Supplementary Note: Sequence edits to a helical minibinder against ribosomal protein uL10

The target is the large ribosomal subunit protein uL10 from Pseudomonadota, possibly a single domain of it.

Target sequence: MNKQRVAKGDAIEGLKAAMAGQTFGVVVESQGLSVMEVTGLRTKIRGAGAVFRVTKNTLARIALKGTPFENLISFLKGPTALAFAKDPVGVAKVLVDFAKGNDKLKVIGANMDGQLLDAKATQKLASLPPLNELRARIVGILQTPATRMAVLLKAPAGQIARVLAAKAKKEGG

Starting binder sequence: QTQASPQVQRRMRALGLNEEQYVLALVVRRELRRIRRIMRRGMRQGLSPAEIQIRVAREMLPEGDFERWLRRFRALQ

Here is the predicted structure of the unmutated complex.
Amino acid sequence: MNKQRVAKGDAIEGLKAAMAGQTFGVVVESQGLSVMEVTGLRTKIRGAGAVFRVTKNTLARIALKGTPFENLISFLKGPTALAFAKDPVGVAKVLVDFAKGNDKLKVIGANMDGQLLDAKATQKLASLPPLNELRARIVGILQTPATRMAVLLKAPAGQIARVLAAKAKKEGG
Amino acid sequence: QTQASPQVQRRMRALGLNEEQYVLALVVRRELRRIRRIMRRGMRQGLSPAEIQIRVAREMLPEGDFERWLRRFRALQ
Repeated sequence: MNKQRVAKGDAIEGLKAAMAGQTFGVVVESQGLSVMEVTGLRTKIRGAGAVFRVTKNTLARIALKGTPFENLISFLKGPTALAFAKDPVGVAKVLVDFAKGNDKLKVIGANMDGQLLDAKATQKLASLPPLNELRARIVGILQTPATRMAVLLKAPAGQIARVLAAKAKKEGG
Repeated sequence: QTQASPQVQRRMRALGLNEEQYVLALVVRRELRRIRRIMRRGMRQGLSPAEIQIRVAREMLPEGDFERWLRRFRALQ
């Protein structure tokens, strides 16, 4: 078996394993990070419940095809790396905060449940309240009569987001 | 100074949302899917609306937040 083909196959399978069961993926540009910097970043990413992979773009394209993350291929330009997670807010905050403190890492974009996000939208994710806080706000709607349960069953996410944003302005103002 | 991509801007306009609201809506959509799954399971099990609401809060919230939520919920009954 050709060592080059086995190494390429291992990298593709490693990336597929990192994607397994994940619903959020982020592409970053990583240029010149030291081994210590990458190790520190990987630890922070793992602490957010995410997996970080540095893979050649040609191999990453192969691994992403046919998956819900396929649209991330458009971001694979230059020296990139991928992170996958279930908690989009936590991992986005780790990466954006790291990029603020280190010019060698740039957040390029993301995929959330098949929806492509550019760099700016991904940075806005990092500025949201922690997921537990958002959950408390949403579940707080259920403290009212049973008609509020029916609203949560049927209401569009945008309508709920507007309500949550409007309450924050009223309480802050 | 970069603006949201044309695709993101198009979806923002279609939903009548600014960029912050749009990103929040994407996260809310994920959480609503989980909540709806819990609610539908409870309905299939024959739970009352109150029992379903309590189960959603228990499964979604950390213990301390759940206890505060439950106290308020009981006060409203």

All structures and all effects on binding described here are computed by a structure prediction model; none has been measured in a laboratory.

The first design carries three edits on helix 2 of the binder: V27->F, E31->V and I35->V. In the starting binder, V27 sits against the target's V89, M112 and L128. E31 lies against L131, R135 and I138 and forms a salt bridge with R135, while I35 touches I138. The binder bearing V27->F, E31->V and I35->V is predicted to engage the target far less tightly than the starting binder does, so none of the three is kept. F27 now meets P88, M112 and L131, V31 keeps only I138, and V35 has no lasting contact. A likely reason is that valine, being uncharged, cannot replace the salt bridge to R135, though the other two edits may share the blame.

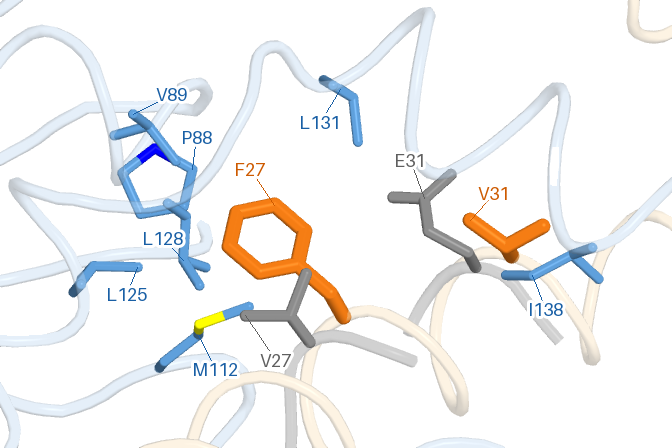
Close-up of V27->F and E31->V, with the old side chains in gray, the new ones in orange and the target's residues, among them V89, M112, L131 and I138, in blue. In every panel, a dashed line is a polar contact in that particular model; the description keeps to bonds found in a majority of the models.

The second design combines L15->E on helix 1, R33->N on helix 2 and M43->F at the far end of helix 2. L15 makes a hydrogen bond to the target's R162 through its own backbone, R33 only grazes D113, and M43 rests on L153. Were the binder to take on L15->E, R33->N and M43->F, the predicted result would be no real change in binding, and the starting binder remains the best design so far. E15 keeps the bond to R162, N33 loses touch with the target, and F43 lightly meets M149 and L153. The tolerance at position 15 probably reflects a contact made by the backbone, which a new side chain need not disturb.

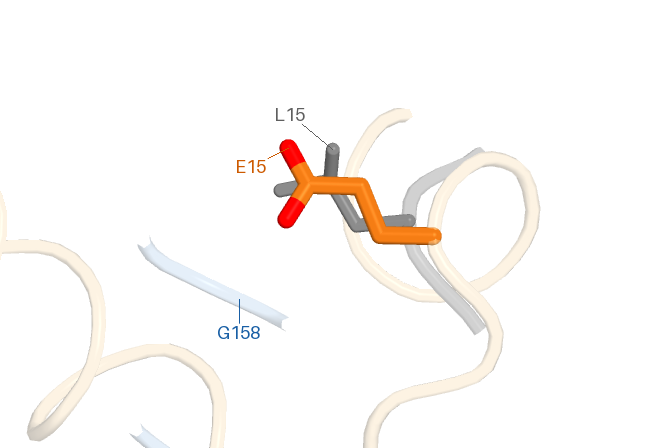
Close-up of L15->E, with the target's G158 drawn.

The third design changes Q21->E on helix 2, M43->Q on the same helix and P62->N in the loop before helix 4. Q21 skims the target's A161, R162 and A165, M43 sits on L153, and P62 lies against N132. For the Q21->E, M43->Q and P62->N variant, we'd expect binding to be stronger than the starting binder's, and all three edits are carried forward. E21 forms a salt bridge with R162, Q43 makes no lasting contact, and N62 touches N132 only lightly. Opposite charges meeting at R162 may contribute to the gain, but nothing here separates that edit from its two companions.

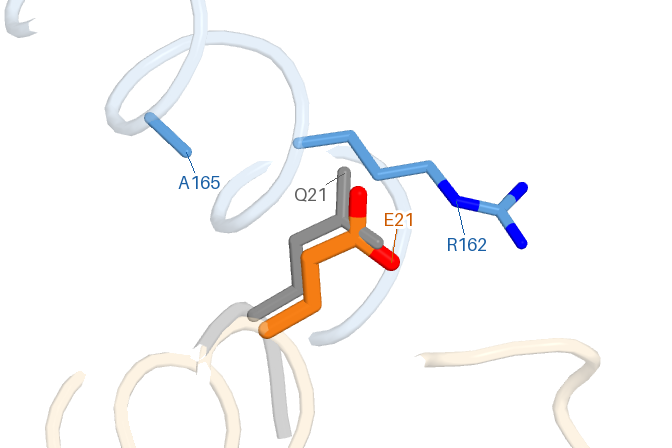
Close-up of Q21->E, with the target's R162 and A165 drawn.

The fourth design makes the edits L24->V and E31->F on helix 2 and V56->T on helix 3. L24 fills a pocket lined by the target's L128, L134, A161, L164 and A165. E31 holds its salt bridge to R135 and lies along L131 and I138, and V56 touches M149. If L24->V, E31->F and V56->T are made, binding to the target is likely to be much poorer by this prediction, and the edits are dropped. V24 reaches only A161, F31 covers L131, L134, R135 and I138, and T56 meets L142. Phenylalanine gains apolar contact yet carries no charge to pair with R135, while the smaller valine fills less of its pocket; either could underlie the loss.

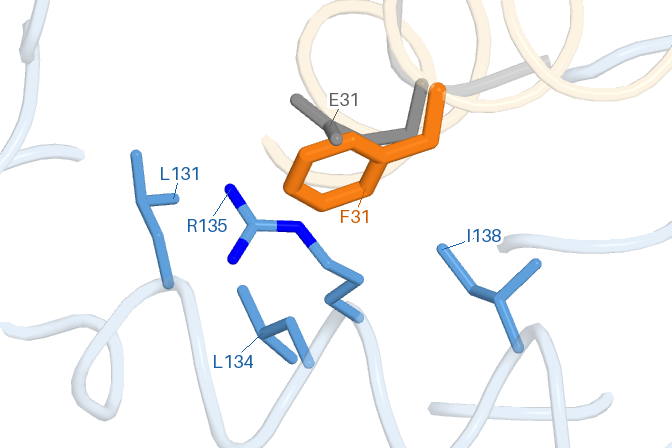
Close-up of E31->F, with the target's L131, L134, R135 and I138 drawn.

The fifth design holds L26->Q on helix 2, L61->K in the loop after helix 3 and R72->E on helix 4. L26 rests on the target's M112 and Q115, L61 on R135, A136 and V139, and R72 brushes Q143. In short, the L26->Q, L61->K and R72->E variant is predicted to bind the target far worse than the best design so far, and it is set aside. Q26 keeps M112 alone, K61 just reaches V139 and Q143, and E72 touches nothing for long. W69, unedited, also loses its contact with V139 and its backbone hydrogen bond to Q143. One plausible cause is the placing of a charged lysine where an apolar leucine had covered A136 and V139, although the edits are not separated.

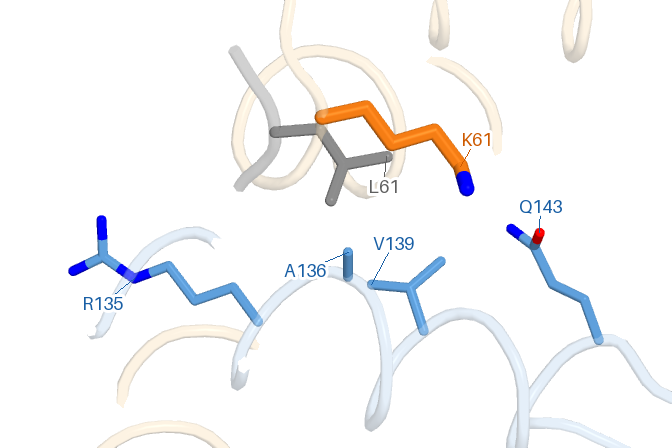
Close-up of L61->K, with the target's R135, A136, V139 and Q143 drawn.

The sixth design edits R11->Q on helix 1, and E19->Q and E21->Y on helix 2. R11 hydrogen-bonds to the target's Q115. E19 touches K120 and bonds to the backbone of A121, but its negative charge lies close to that of D118. E21 pairs with R162. With R11->Q, E19->Q and E21->Y, the predicted hold of the binder on the target is essentially unchanged, and the best design so far stands. Q11 and Q19 make no lasting contact, and Y21 just meets A165. Relief of the repulsion at D118 may offset the lost attractions. The result also leaves in doubt how much the salt bridge from E21 is worth.

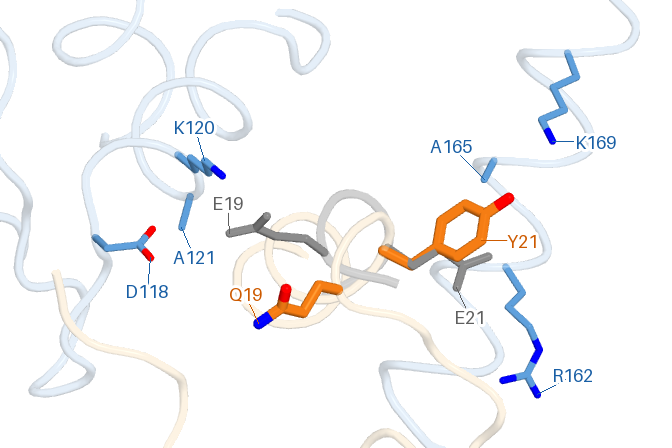
Close-up of E21->Y and E19->Q, with target residues including D118, K120, A121, R162 and A165 drawn.

The seventh design brings R11->K on helix 1, L17->A in the loop between helices 1 and 2, and R36->Y on helix 2. R11 contacts the target's Q115, L17 lies on G158 and R162, and R36 rests on L153 and hydrogen-bonds to its backbone. The binder bearing R11->K, L17->A and R36->Y is predicted to engage the target about as tightly as the best design so far, which is retained. All three new side chains lack a lasting contact with the target. The contacts don't explain why losing so many costs so little.

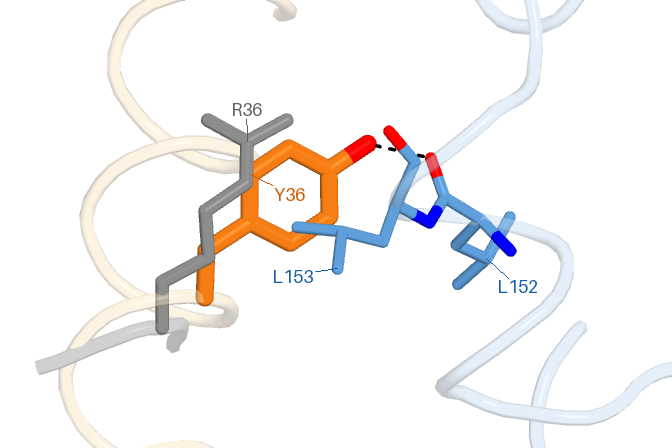
Close-up of R36->Y, with the target's L152 and L153 drawn.

The eighth design joins P6->R on helix 1 with E19->V and R29->Q on helix 2. P6 has no lasting contact. E19 touches the target's K120 and bonds to the backbone of A121 while facing the like charge of D118, and R29 grazes Q115 and A157. Were the binder to take on P6->R, E19->V and R29->Q, the predicted result would be an improvement in binding, and this becomes the best design so far, with all three edits carried forward. V19 sits against A121 and K124, Q29 rests on A157, and R6 still touches nothing. The unedited A4 also gains contact with F75, L116 and D118. Removing a negative charge from beside D118 while adding an apolar contact is a reasonable explanation, though the edits arrive together.

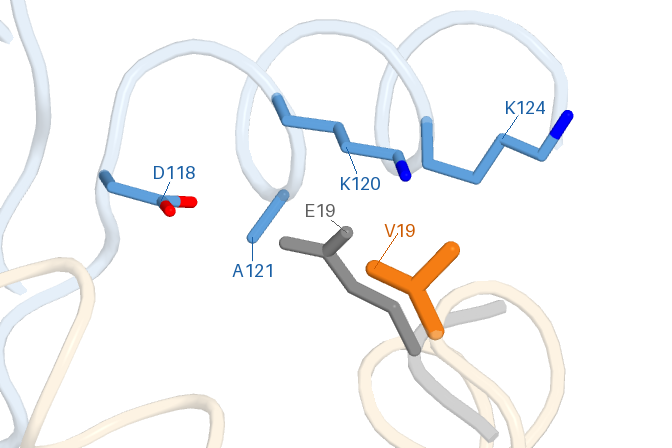
Close-up of E19->V, with the target's D118, K120, A121 and K124 drawn.

The ninth design places E20->P, A25->V and E31->M along helix 2. E20 brushes the target's L128, A25 skims A157, G158 and A161, and E31 forms its salt bridge with R135 beside L131 and I138. For the E20->P, A25->V and E31->M variant, we'd expect binding to be far weaker than that of the best design so far, and the edits are not kept. The whole binder is predicted to shift on the target. P20 contacts K124, V25 contacts A157, and M31 lies on L131, L134, R135 and I138 without the salt bridge; A4 loses its contacts. Proline fits poorly within a helix, which could help explain the shift, but losing the charge at position 31 may matter as much.

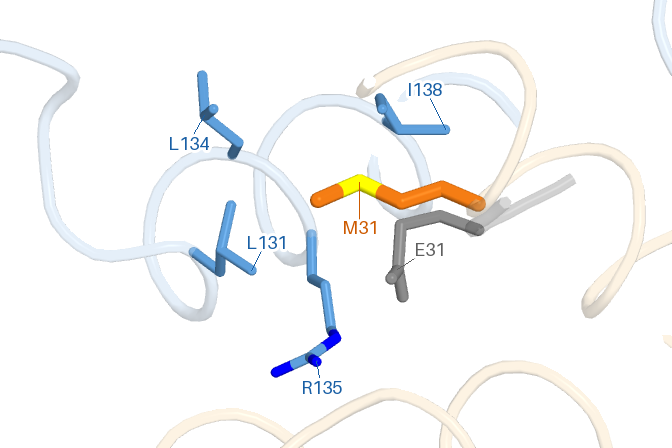
Close-up of E31->M, with the target's L131, L134, R135 and I138 drawn.

The tenth design has L17->M in the first loop, R30->G on helix 2 and N62->D in the loop before helix 4. L17 lies on the target's G158 and R162. R30 hydrogen-bonds to T23 and to the backbone of K86, forms a salt bridge with D113, and rests on P88 and M112. N62 lightly touches N132. If L17->M, R30->G and N62->D are made, binding to the target is likely to be comparable in this prediction, and the best design so far is unchanged. M17 keeps G158, G30 only grazes D113, and D62 touches N132 as lightly as before. The lost arginine contacts would suggest a cost, and nothing in the remaining contacts clearly explains its absence.

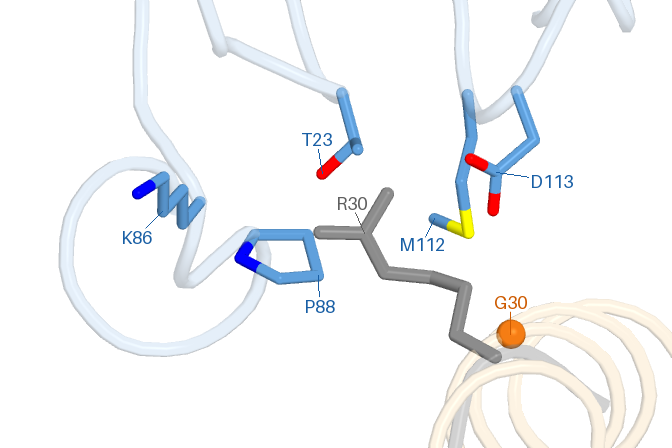
Close-up of R30->G, with the target's T23, K86, P88, M112 and D113 drawn.

The eleventh design carries L17->Q in the first loop, E31->M on helix 2 and R72->Y on helix 4. L17 meets the target's G158 and R162, E31 pairs with R135 and touches L131 and I138, and R72 grazes Q143. In short, the L17->Q, E31->M and R72->Y variant is predicted to bind the target far worse, and it is not adopted. Q17 makes only light contact with the same two residues, while Y72 settles more firmly on Q143. M31 adds L134 to its apolar contacts but gives up the salt bridge. That lost charge pairing is a likely contributor, since contact at position 31 is otherwise well preserved.

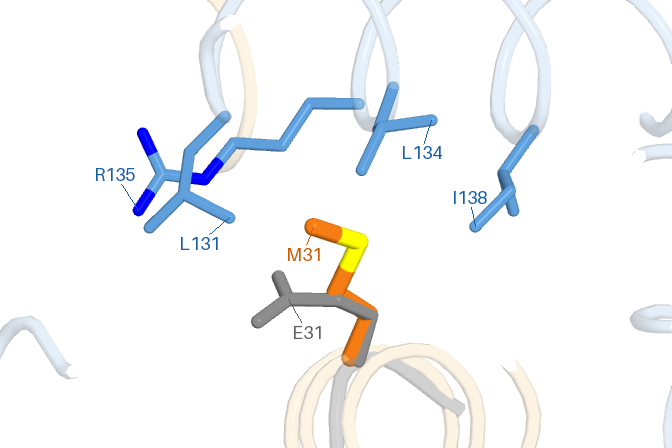
Close-up of E31->M, here made alongside L17->Q and R72->Y, with the target's L131, L134, R135 and I138 drawn.

The twelfth design alters M12->A on helix 1, G42->A on helix 2 and R55->M on helix 3. None of the three original residues has a lasting contact with the target. With M12->A, G42->A and R55->M, the predicted hold of the binder is much as before, and the best design so far remains in place. The new side chains also stay clear of the target, which probably accounts for the small effect.

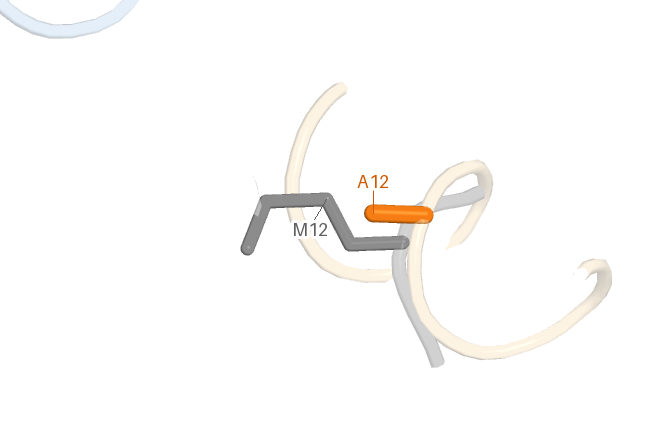
Close-up of M12->A, where no target residue is close enough to be drawn.

The thirteenth design makes A4->G on helix 1, and E20->D and E31->A on helix 2. A4 touches the target's F75, L116 and D118, E20 brushes L128, and E31 holds R135 while lying against L131 and I138. The binder bearing A4->G, E20->D and E31->A is predicted to engage the target far less tightly than the best design so far does, and the edits are discarded. None of the new residues keeps a lasting contact, the binder shifts on the target, and S5 loses D118. Alanine is too small and uncharged to replace what E31 provides, which may explain much of the loss, though A4->G could add to it.

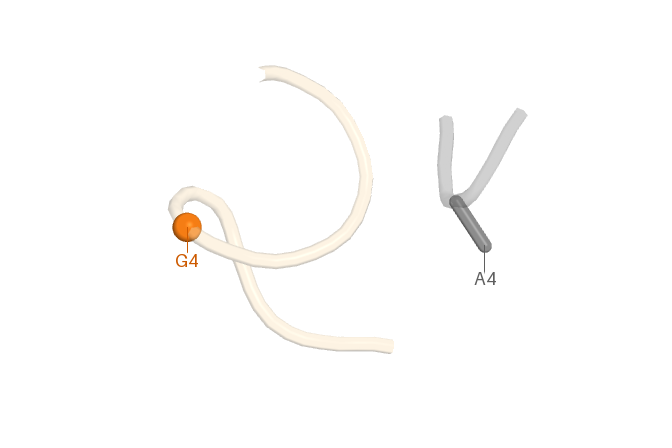
Close-up of A4->G, with the old binder laid onto the new pose and no target residue close enough to be drawn.

The fourteenth design introduces Q7->M on helix 1, and L32->W and I35->F on helix 2. Q7 grazes the target's L116, L32 rests on I160, and I35 sits against L142 and L153. Were the binder to take on Q7->M, L32->W and I35->F, the predicted result would be a plain loss of binding, and the best design so far is kept. M7 still only grazes L116. W32 spreads over I138, L152 and I160, and F35 meets L142 and L152. Meanwhile V28 loses A157, R30 loses M112 and Q53 loses M149. The larger aromatic side chains may be crowding a surface that smaller ones fit.

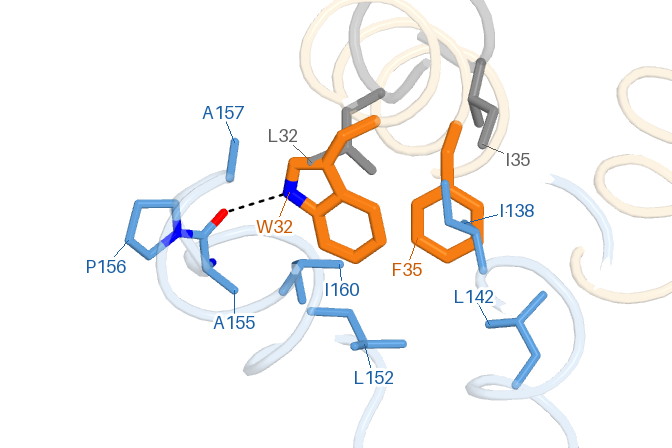
Close-up of L32->W and I35->F, with target residues including I138, L142, L152, A157 and I160 drawn.

The fifteenth design applies R11->L and M12->R on helix 1 and Q29->R on helix 2. R11 lightly touches the target's Q115 and L116, M12 touches nothing for long, and Q29 rests on A157. For the R11->L, M12->R and Q29->R variant, we'd expect binding to be on par with that of the best design so far, which stays as it is. L11 still brushes Q115, R12 remains free of the target, and R29 only grazes A157. These contacts are light before and after, which fits a small effect. The result also hints that the earlier change to Q29 is not essential.

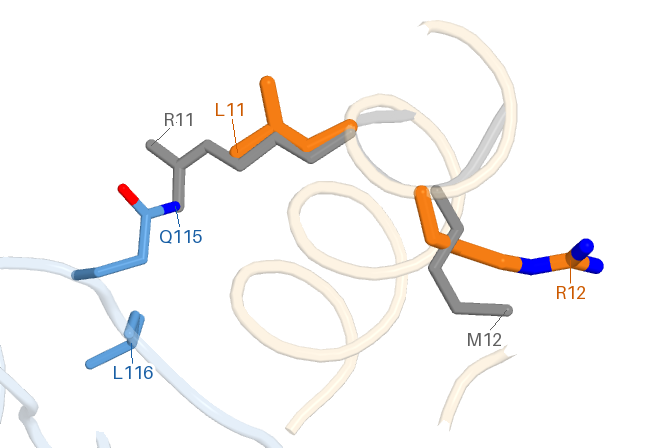
Close-up of R11->L and M12->R, with the target's Q115 and L116 drawn.

The sixteenth design edits Q1->P at the start of the chain, R30->Q on helix 2 and E67->Q on helix 4. Q1 sits on the target's D118. R30 bonds to T23 and the backbone of K86, pairs with D113, and covers P88 and M112. E67 has no lasting contact. If Q1->P, R30->Q and E67->Q are made, binding to the target is likely to be comparable, again by prediction, and the best design so far holds. P1 loses D118 and Q67 stays free. Q30 keeps both hydrogen bonds but not the salt bridge. Glutamine is polar enough to preserve those bonds, which may help it stand in for arginine.

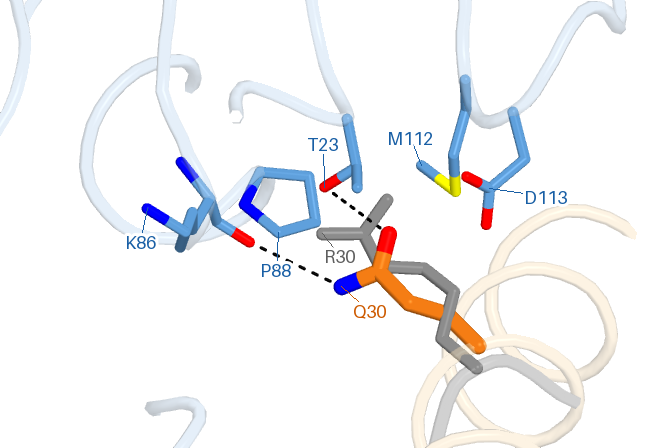
Close-up of R30->Q, with the target's T23, K86, P88, M112 and D113 drawn.

The seventeenth design comprises E31->M on helix 2, and Q53->A and M60->D on helix 3. E31 pairs with the target's R135 and touches L131 and I138. Q53 hydrogen-bonds to the backbone of L142 and T144 and rests on M149, and M60 lies on R135 and V139. In short, the E31->M, Q53->A and M60->D variant is predicted to bind the target far worse, and none of its edits is kept. M31 covers L131, L134, R135 and I138, A53 barely reaches L142, and D60 retains R135 but not V139. Loss of the salt bridge at E31 and of the hydrogen bonds from Q53 are both plausible causes, and the design cannot separate them.

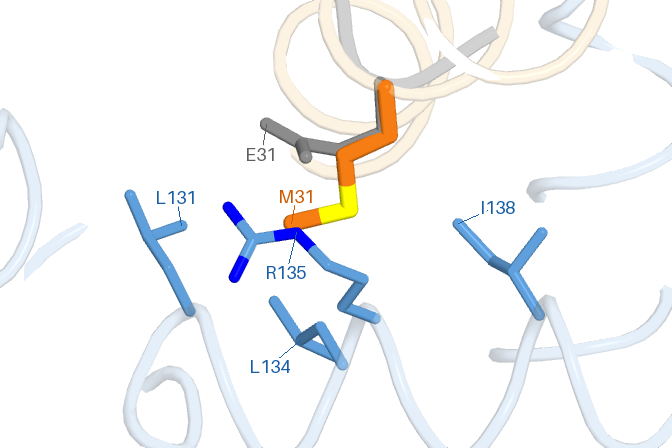
Close-up of E31->M, here made alongside Q53->A and M60->D, with the target's L131, L134, R135 and I138 drawn.

The best design overall is therefore the eighth, which differs from the starting binder by P6->R, E19->V, Q21->E, R29->Q, M43->Q and P62->N. It is predicted to bind far better than the starting binder.

Final binder sequence: QTQASRQVQRRMRALGLNVEEYVLALVVQRELRRIRRIMRRGQRQGLSPAEIQIRVAREMLNEGDFERWLRRFRALQ

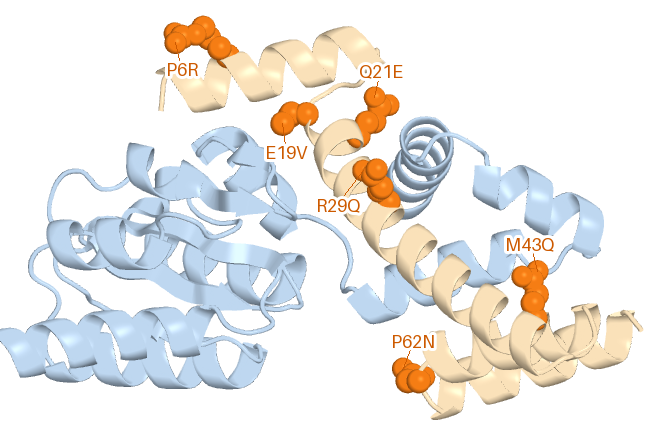
The whole final complex, with the target in pale blue, the binder in pale orange and the side chains that differ from the starting binder shown as orange spheres.

Taken together, the predictions favor a binder whose long helix 2 carries the center of the interface. Position 31 gives the most consistent signal: an acid there pairs with the target's R135, and every design replacing it with V, F, M or A is predicted to be far worse. Each of those designs carries other edits too, so the size of its own effect stays uncertain. Around it, V23, L24, V27, V28, L32, I35 and M39 offer apolar side chains to the target's apolar surface. The predictions favor keeping their present sizes, since the designs that shrink L24 or I35, or enlarge V27, L32 or I35, all lose, though never through one edit alone.

At the start of helix 2, near the target's D118, a small apolar residue such as V19 appears in a better design, whereas Q19 appears in one that merely holds level. E21 can pair with R162, but its benefit is unproven, because Y21 is tolerated in company. Elsewhere, Q53 offers hydrogen bonds to the target's backbone, and L61 and M60 offer apolar cover near V139; edits at all three occur only in much poorer designs. Positions 11, 30 and 36 appear forgiving, as does 17 when it holds A or M. What the predictions advise against is giving up the acid at 31, placing proline at 20, or putting a charge at 60 or 61, with the caution that none of these edits is tested alone.